# Fitting a nanobody to the helices of phycoerythrin

A helical surface that mixes charged side chains with small nonpolar patches poses an awkward chemical problem. A binder gains by covering the nonpolar atoms, but each polar group it buries along the way needs a partner to replace the water it loses. Here that surface belonged to R-phycoerythrin subunit beta (cpeB), and the binder was a 119-residue nanobody.

Target sequence: MTVSKSNQILSNDRDLENISNKNIEDIKEFINTANSRLDAIDSITNNSHAIAADAVTAMICENQDSVNTKISLDTTNKMSVCLRDGEIILRIVSYLLISDDESVLSKNCLKDLKNTYLALGVPLKNAIRVFELMRDATISDLKSTVNSMKGEKEFLSDLISNTEFQFERIINLLR

Starting nanobody: QLQLVESGGGLVQPGGSLRLSCEASGFTFSSYAMGWYRQAPGKQRELVAFISTGGSTNYADSVKGRFTISRDNAKNTVYLQMNSLRPEDTAIYYCATYTWEGYTLFDYWGKGTPVTVSS

A script chose the substitutions, and each trial was built on and compared with the best design so far, called the reference. All structures were modelled, and their effects on binding were predicted rather than measured. Residues are numbered sequentially along each chain, not by an antibody scheme, and substitutions always belong to the binder.

## Trial 1: A33T/D107Q

The first trial changed A33 in CDR1 and D107 in CDR3, two of the nanobody's three recognition loops. The starting design could not be placed reliably on the target, so neither residue had contacts to describe. Per the model, binding moved upward, and this variant became the reference.

T33 hydrogen-bonded to target D54 and rested against target T57, while Q107 only grazed target T69. Threonine's hydroxyl and methyl groups plausibly suited this mixed patch, though the two substitutions were not tested separately.

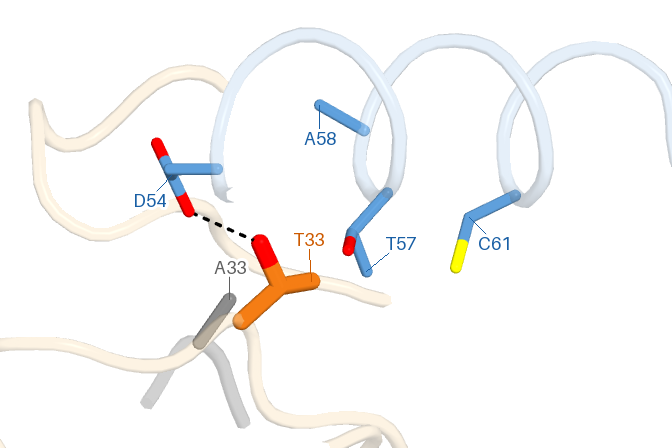
A33T beside target D54, T57, A58 and C61, with the old side chain in gray, the new one in orange and target residues in blue. In every panel, a dashed line is a polar contact in that particular model; the text counts only contacts that most of the models share.

## Trial 2: Y98H/Q107D

In CDR3, Y98 lay against target T57, C61 and I71, and Q107 brushed target T69. The Y98H/Q107D variant looked like neither a better nor a worse predicted binder than the reference, which stayed in place.

H98 contacted target V67 instead, and D107 kept the faint touch on T69. The new contact may have offset those lost, or the substitutions may have cancelled each other.

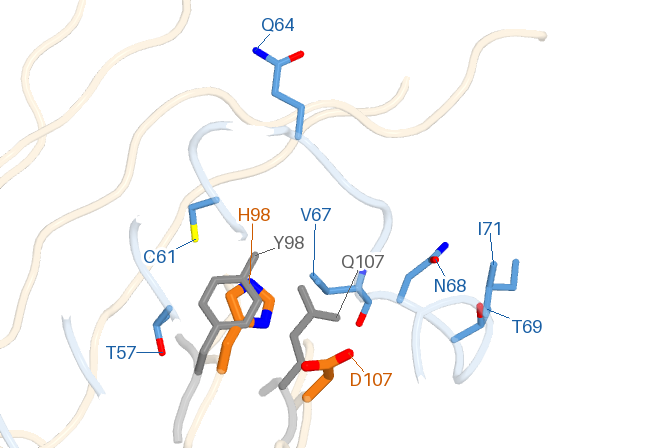
Y98H/Q107D with target T57, C61, V67, T69 and I71.

## Trial 3: S56Y

S56 in CDR2 had no consistent partner on the target. With tyrosine there, the predicted binding outlook was strongly positive, and S56Y was carried forward.

Y56 lay against target A58, E62 and L133 and hydrogen-bonded to E62 and R129. Elsewhere, binder Q107 gained a hydrogen bond to the backbone of target T69, and binder W109 settled against the same residue. Tyrosine probably spanned a gap that serine could not, covering nonpolar surface with its ring while presenting a hydroxyl to the charged groups.

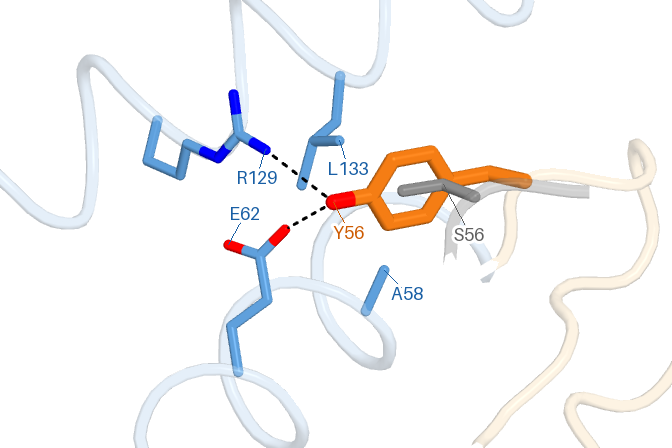
S56Y with target A58, E62, R129 and L133.

## Trial 4: Y32H/Y56S/Q107D

Y32 in CDR1 made no lasting contact, Y56 engaged the patch around target E62, and Q107 bonded to the backbone of target T69. Modelled binding after the three substitutions moved neither clearly up nor down, so the reference was retained.

H32 skimmed target D54, S56 only brushed its patch, and D107 lost contact. Binder T33 gained a backbone hydrogen bond to target D54, and binder L47 paired backbones with target S66, although other contacts disappeared. This rearrangement may have compensated for the missing tyrosine, but the contacts do not settle the matter.

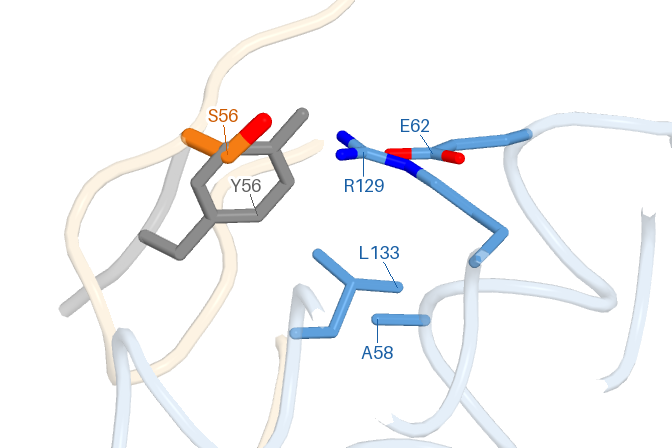
Y56S with target A58, E62, R129 and L133.

## Trial 5: Q107D

This time Q107, with its hydrogen bond to the backbone of target T69, was changed alone. The variant looked like a slightly better binder in the model and became the reference, restoring the original aspartate.

D107 had no stable target partner, but binder Y98 now bonded to the T69 backbone, and binder W100 reached target T76. Y98 also left target T57, and binder G54 lost its backbone bond to target D54. The small gain probably reflected these indirect shifts.

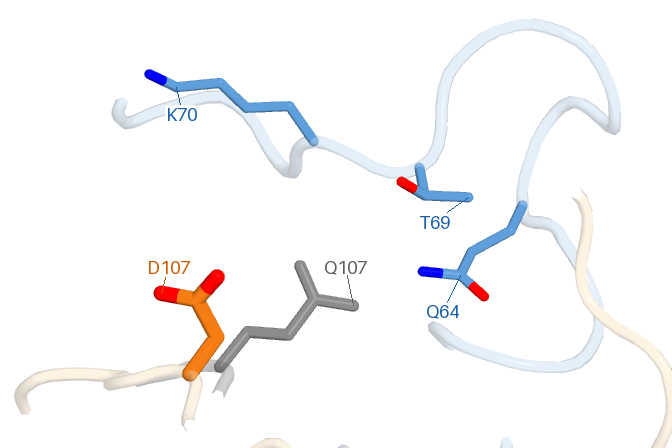
Q107D with target Q64, T69 and K70.

## Trial 6: Y103W

Y103 in CDR3 sat against target L83, R84 and E87 and hydrogen-bonded to E87. The predicted binding outlook for Y103W was negative, and it was set aside.

W103 contacted target S80, L83 and R84 but no longer E87. Among other shifts, binder T53 lost a hydrogen bond to target D54. A larger ring apparently could not make up for a hydroxyl well placed to meet a carboxylate.

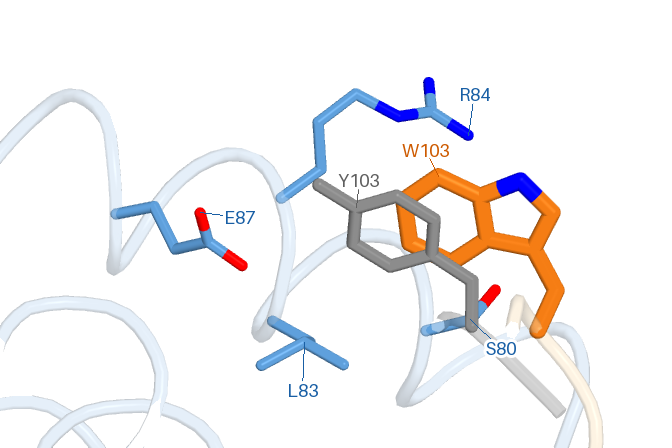
Y103W with target S80, L83, R84 and E87.

## Trial 7: S52V/Y56S

Within CDR2, S52 lightly touched target D54, while Y56 bonded to target E62 and R129 and leaned on L133. Per the model, binding after S52V/Y56S moved downward, leaving the reference unchanged.

V52 made only glancing contact with target D54 and A58, and S56 was disengaged. Valine seemingly offered little to replace the tyrosine's interactions, though its own effect was not isolated.

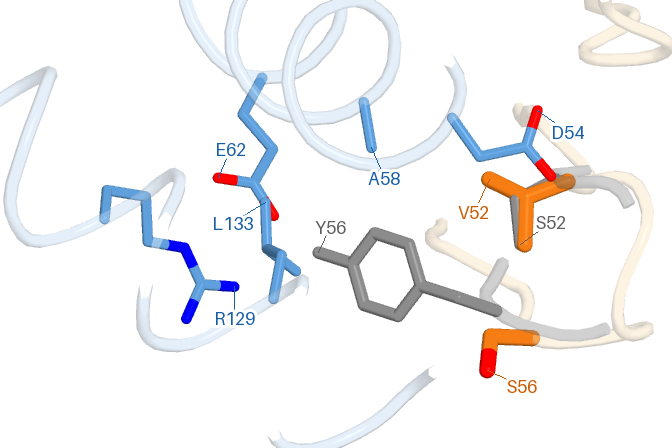
S52V/Y56S with target D54, A58, E62, R129 and L133.

## Trial 8: Y56S/N58H

Both of these CDR2 residues faced target E62, Y56 hydrogen-bonding to it and N58 just reaching it. The Y56S/N58H variant looked like a worse predicted binder than the reference and was dropped.

H58 pressed against E62, but S56 found no partner. Closer contact with the glutamate was probably a poor trade for a side chain that also reached target R129 and L133.

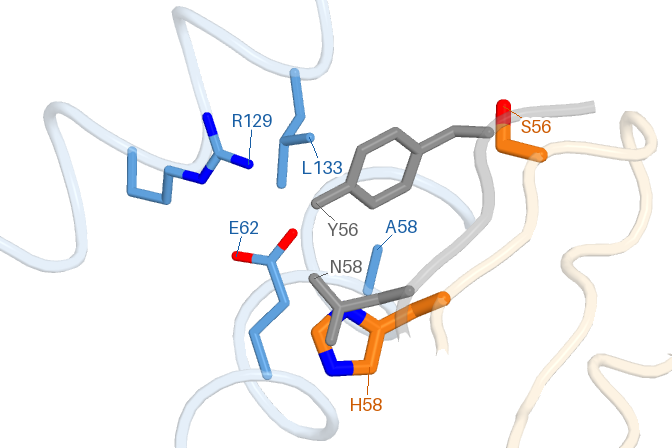
Y56S/N58H with target A58, E62, R129 and L133.

## Trial 9: F50M/Y56S

F50 in CDR2 covered target A58, C61 and E62, next to the patch held by binder Y56. The predicted binding outlook for replacing both was strongly negative, and the reference stood.

The model could no longer position the nanobody with confidence, so there were no new contacts to interpret. The two rings may jointly have anchored CDR2, with flexible methionine a poor stand-in for flat phenylalanine, but F50M was never tried alone.

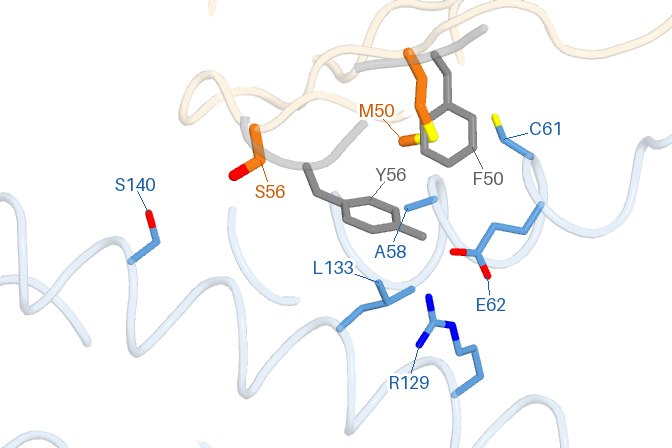
F50M/Y56S with target A58, C61, E62, R129 and L133.

## Trial 10: Y56S/Y98L

Y56 bridged target E62 and R129, while Y98 bonded to target Q64 and the T69 backbone and rested on I71. Computed binding moved downward when both were replaced, and neither substitution was kept.

S56 again lacked a partner, and L98 contacted target T57. Leucine's side chain cannot form hydrogen bonds, so lost polar interactions in either loop could have contributed.

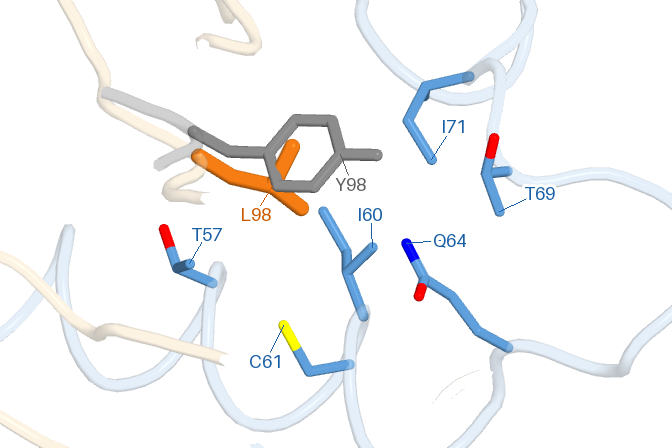
Y98L with target T57, Q64, T69 and I71.

## Trial 11: S52T/T97A/D107E

S52 grazed target D54, and neither T97 nor D107 in CDR3 consistently met the target. The triple variant looked like a far better binder in the model and became the reference.

T52 fitted against D54, and A97 stayed out of contact. E107 lay along target K70 and I71 and hydrogen-bonded to the I71 backbone. Binder G54 and N58 gained hydrogen bonds to target D54 and E62, respectively, while binder T33 and Y98 lost theirs to target D54 and Q64. Glutamate's extra reach near a lysine and threonine's added methyl are both plausible contributors, but the credit belongs to the set.

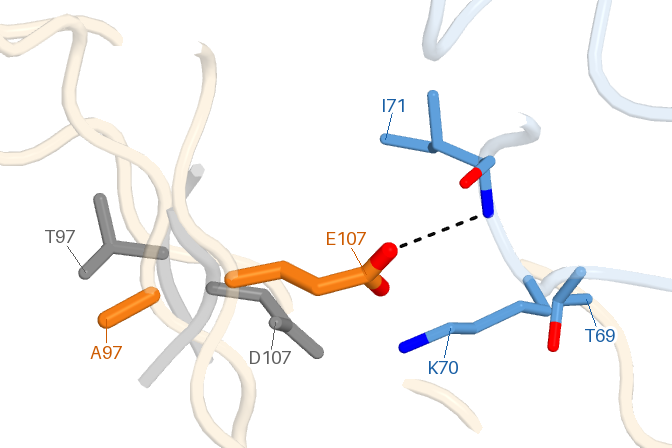
T97A/D107E with target T69, K70 and I71.

## Trial 12: T52S/Y56S/E107D

Three positions reverted to their starting residues. T52 had contacted target D54, Y56 the patch around target E62, and E107 target K70 and I71. The predicted binding outlook was strongly negative, and the reversions were discarded.

S52 still met D54, but S56 disengaged, and D107 touched only I71, without the backbone bond. Binder Y37 also lost its hydrogen bond to target Q64. Shortening the side chains at 56 and 107 probably loosened separate parts of the interface at once.

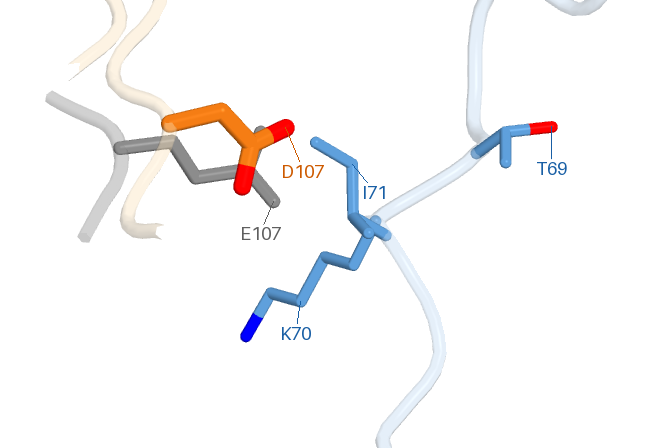
E107D with target T69, K70 and I71.

## Trial 13: T33L

In the reference, T33 rested against target T57. Per the model, binding after T33L moved downward, so threonine stayed.

L33 reached both T57 and A58 on the target, and binder framework residues Q44 and R45 gained bonds to target S66. However, binder Y37, F50 and Y56 lost their packing with target Q64, C61 and A58, respectively. The bulkier leucine may have nudged its neighbours out of place.

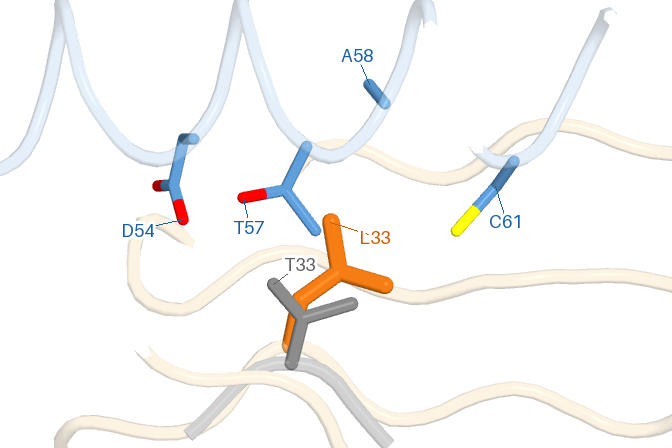
T33L with target D54, T57, A58 and C61.

## Trial 14: Y103N

Y103 lay across target S80, L83 and R84 and hydrogen-bonded to E87. The Y103N variant looked like a worse predicted binder than the reference and was not adopted.

N103 kept S80 and bonded to R84 but gave up L83 and E87, while binder L105 lost target I71. Together with Y103W, this suggested that the position benefited from combining a ring with a far-reaching hydroxyl.

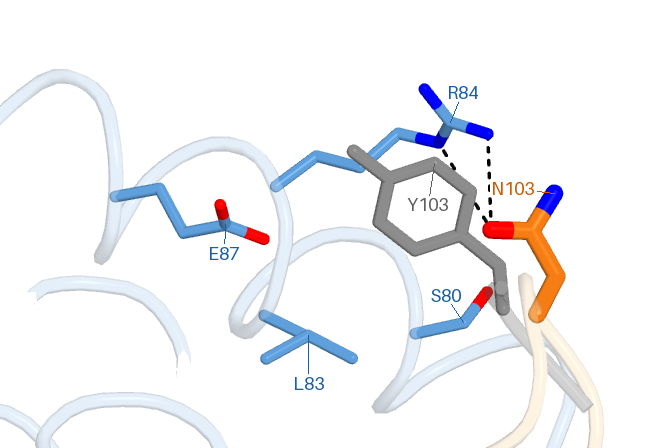
Y103N with target S80, L83, R84 and E87.

## The final design: A33T/S52T/S56Y/T97A/D107E

The best design was the one from trial 11. It had a confidently modelled interface and was predicted to bind far better than the start.

Final sequence: QLQLVESGGGLVQPGGSLRLSCEASGFTFSSYTMGWYRQAPGKQRELVAFITTGGYTNYADSVKGRFTISRDNAKNTVYLQMNSLRPEDTAIYYCAAYTWEGYTLFEYWGKGTPVTVSS

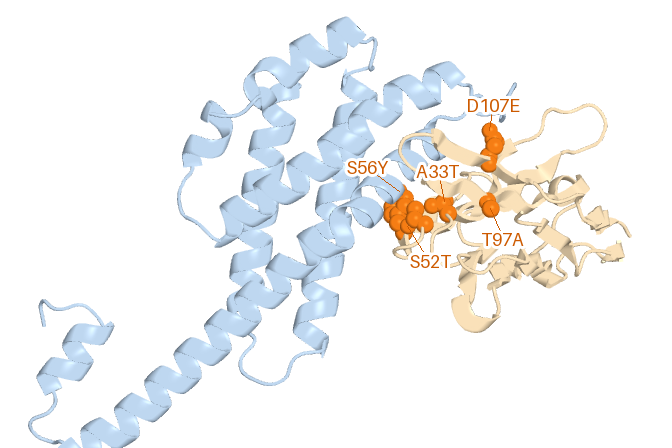
The final complex, with the target in pale blue, the binder in pale orange and side chains that differ from the start as orange spheres.

## What this target wants from a binder

The predictions favored aromatic side chains spread across the helices. Binder F50 covered target A58, C61 and E62, binder Y98 covered target T57, C61 and I71, and binder W100, which was never varied, sat among target A53, V56, T76, S80 and L83. Where nonpolar surface met charge, tyrosine was preferred: binder Y56 for target E62 and R129, and binder Y103 for target E87.

Around those rings, the predictions favored compact threonine at binder position 33 and, as a set, T52 beside target D54, A97, and E107 reaching target K70 and I71. Binder Y37, T53, G54 and N58 supplied further hydrogen bonds.

They argued against leucine's bulk at 33, against tryptophan or asparagine at 103, and against removing the rings at 50 and 56 together. Combinations that gave up Y56 at best broke even. Extra contact at one position did not guarantee better predicted binding, so each substitution is best judged by what happens across the whole interface.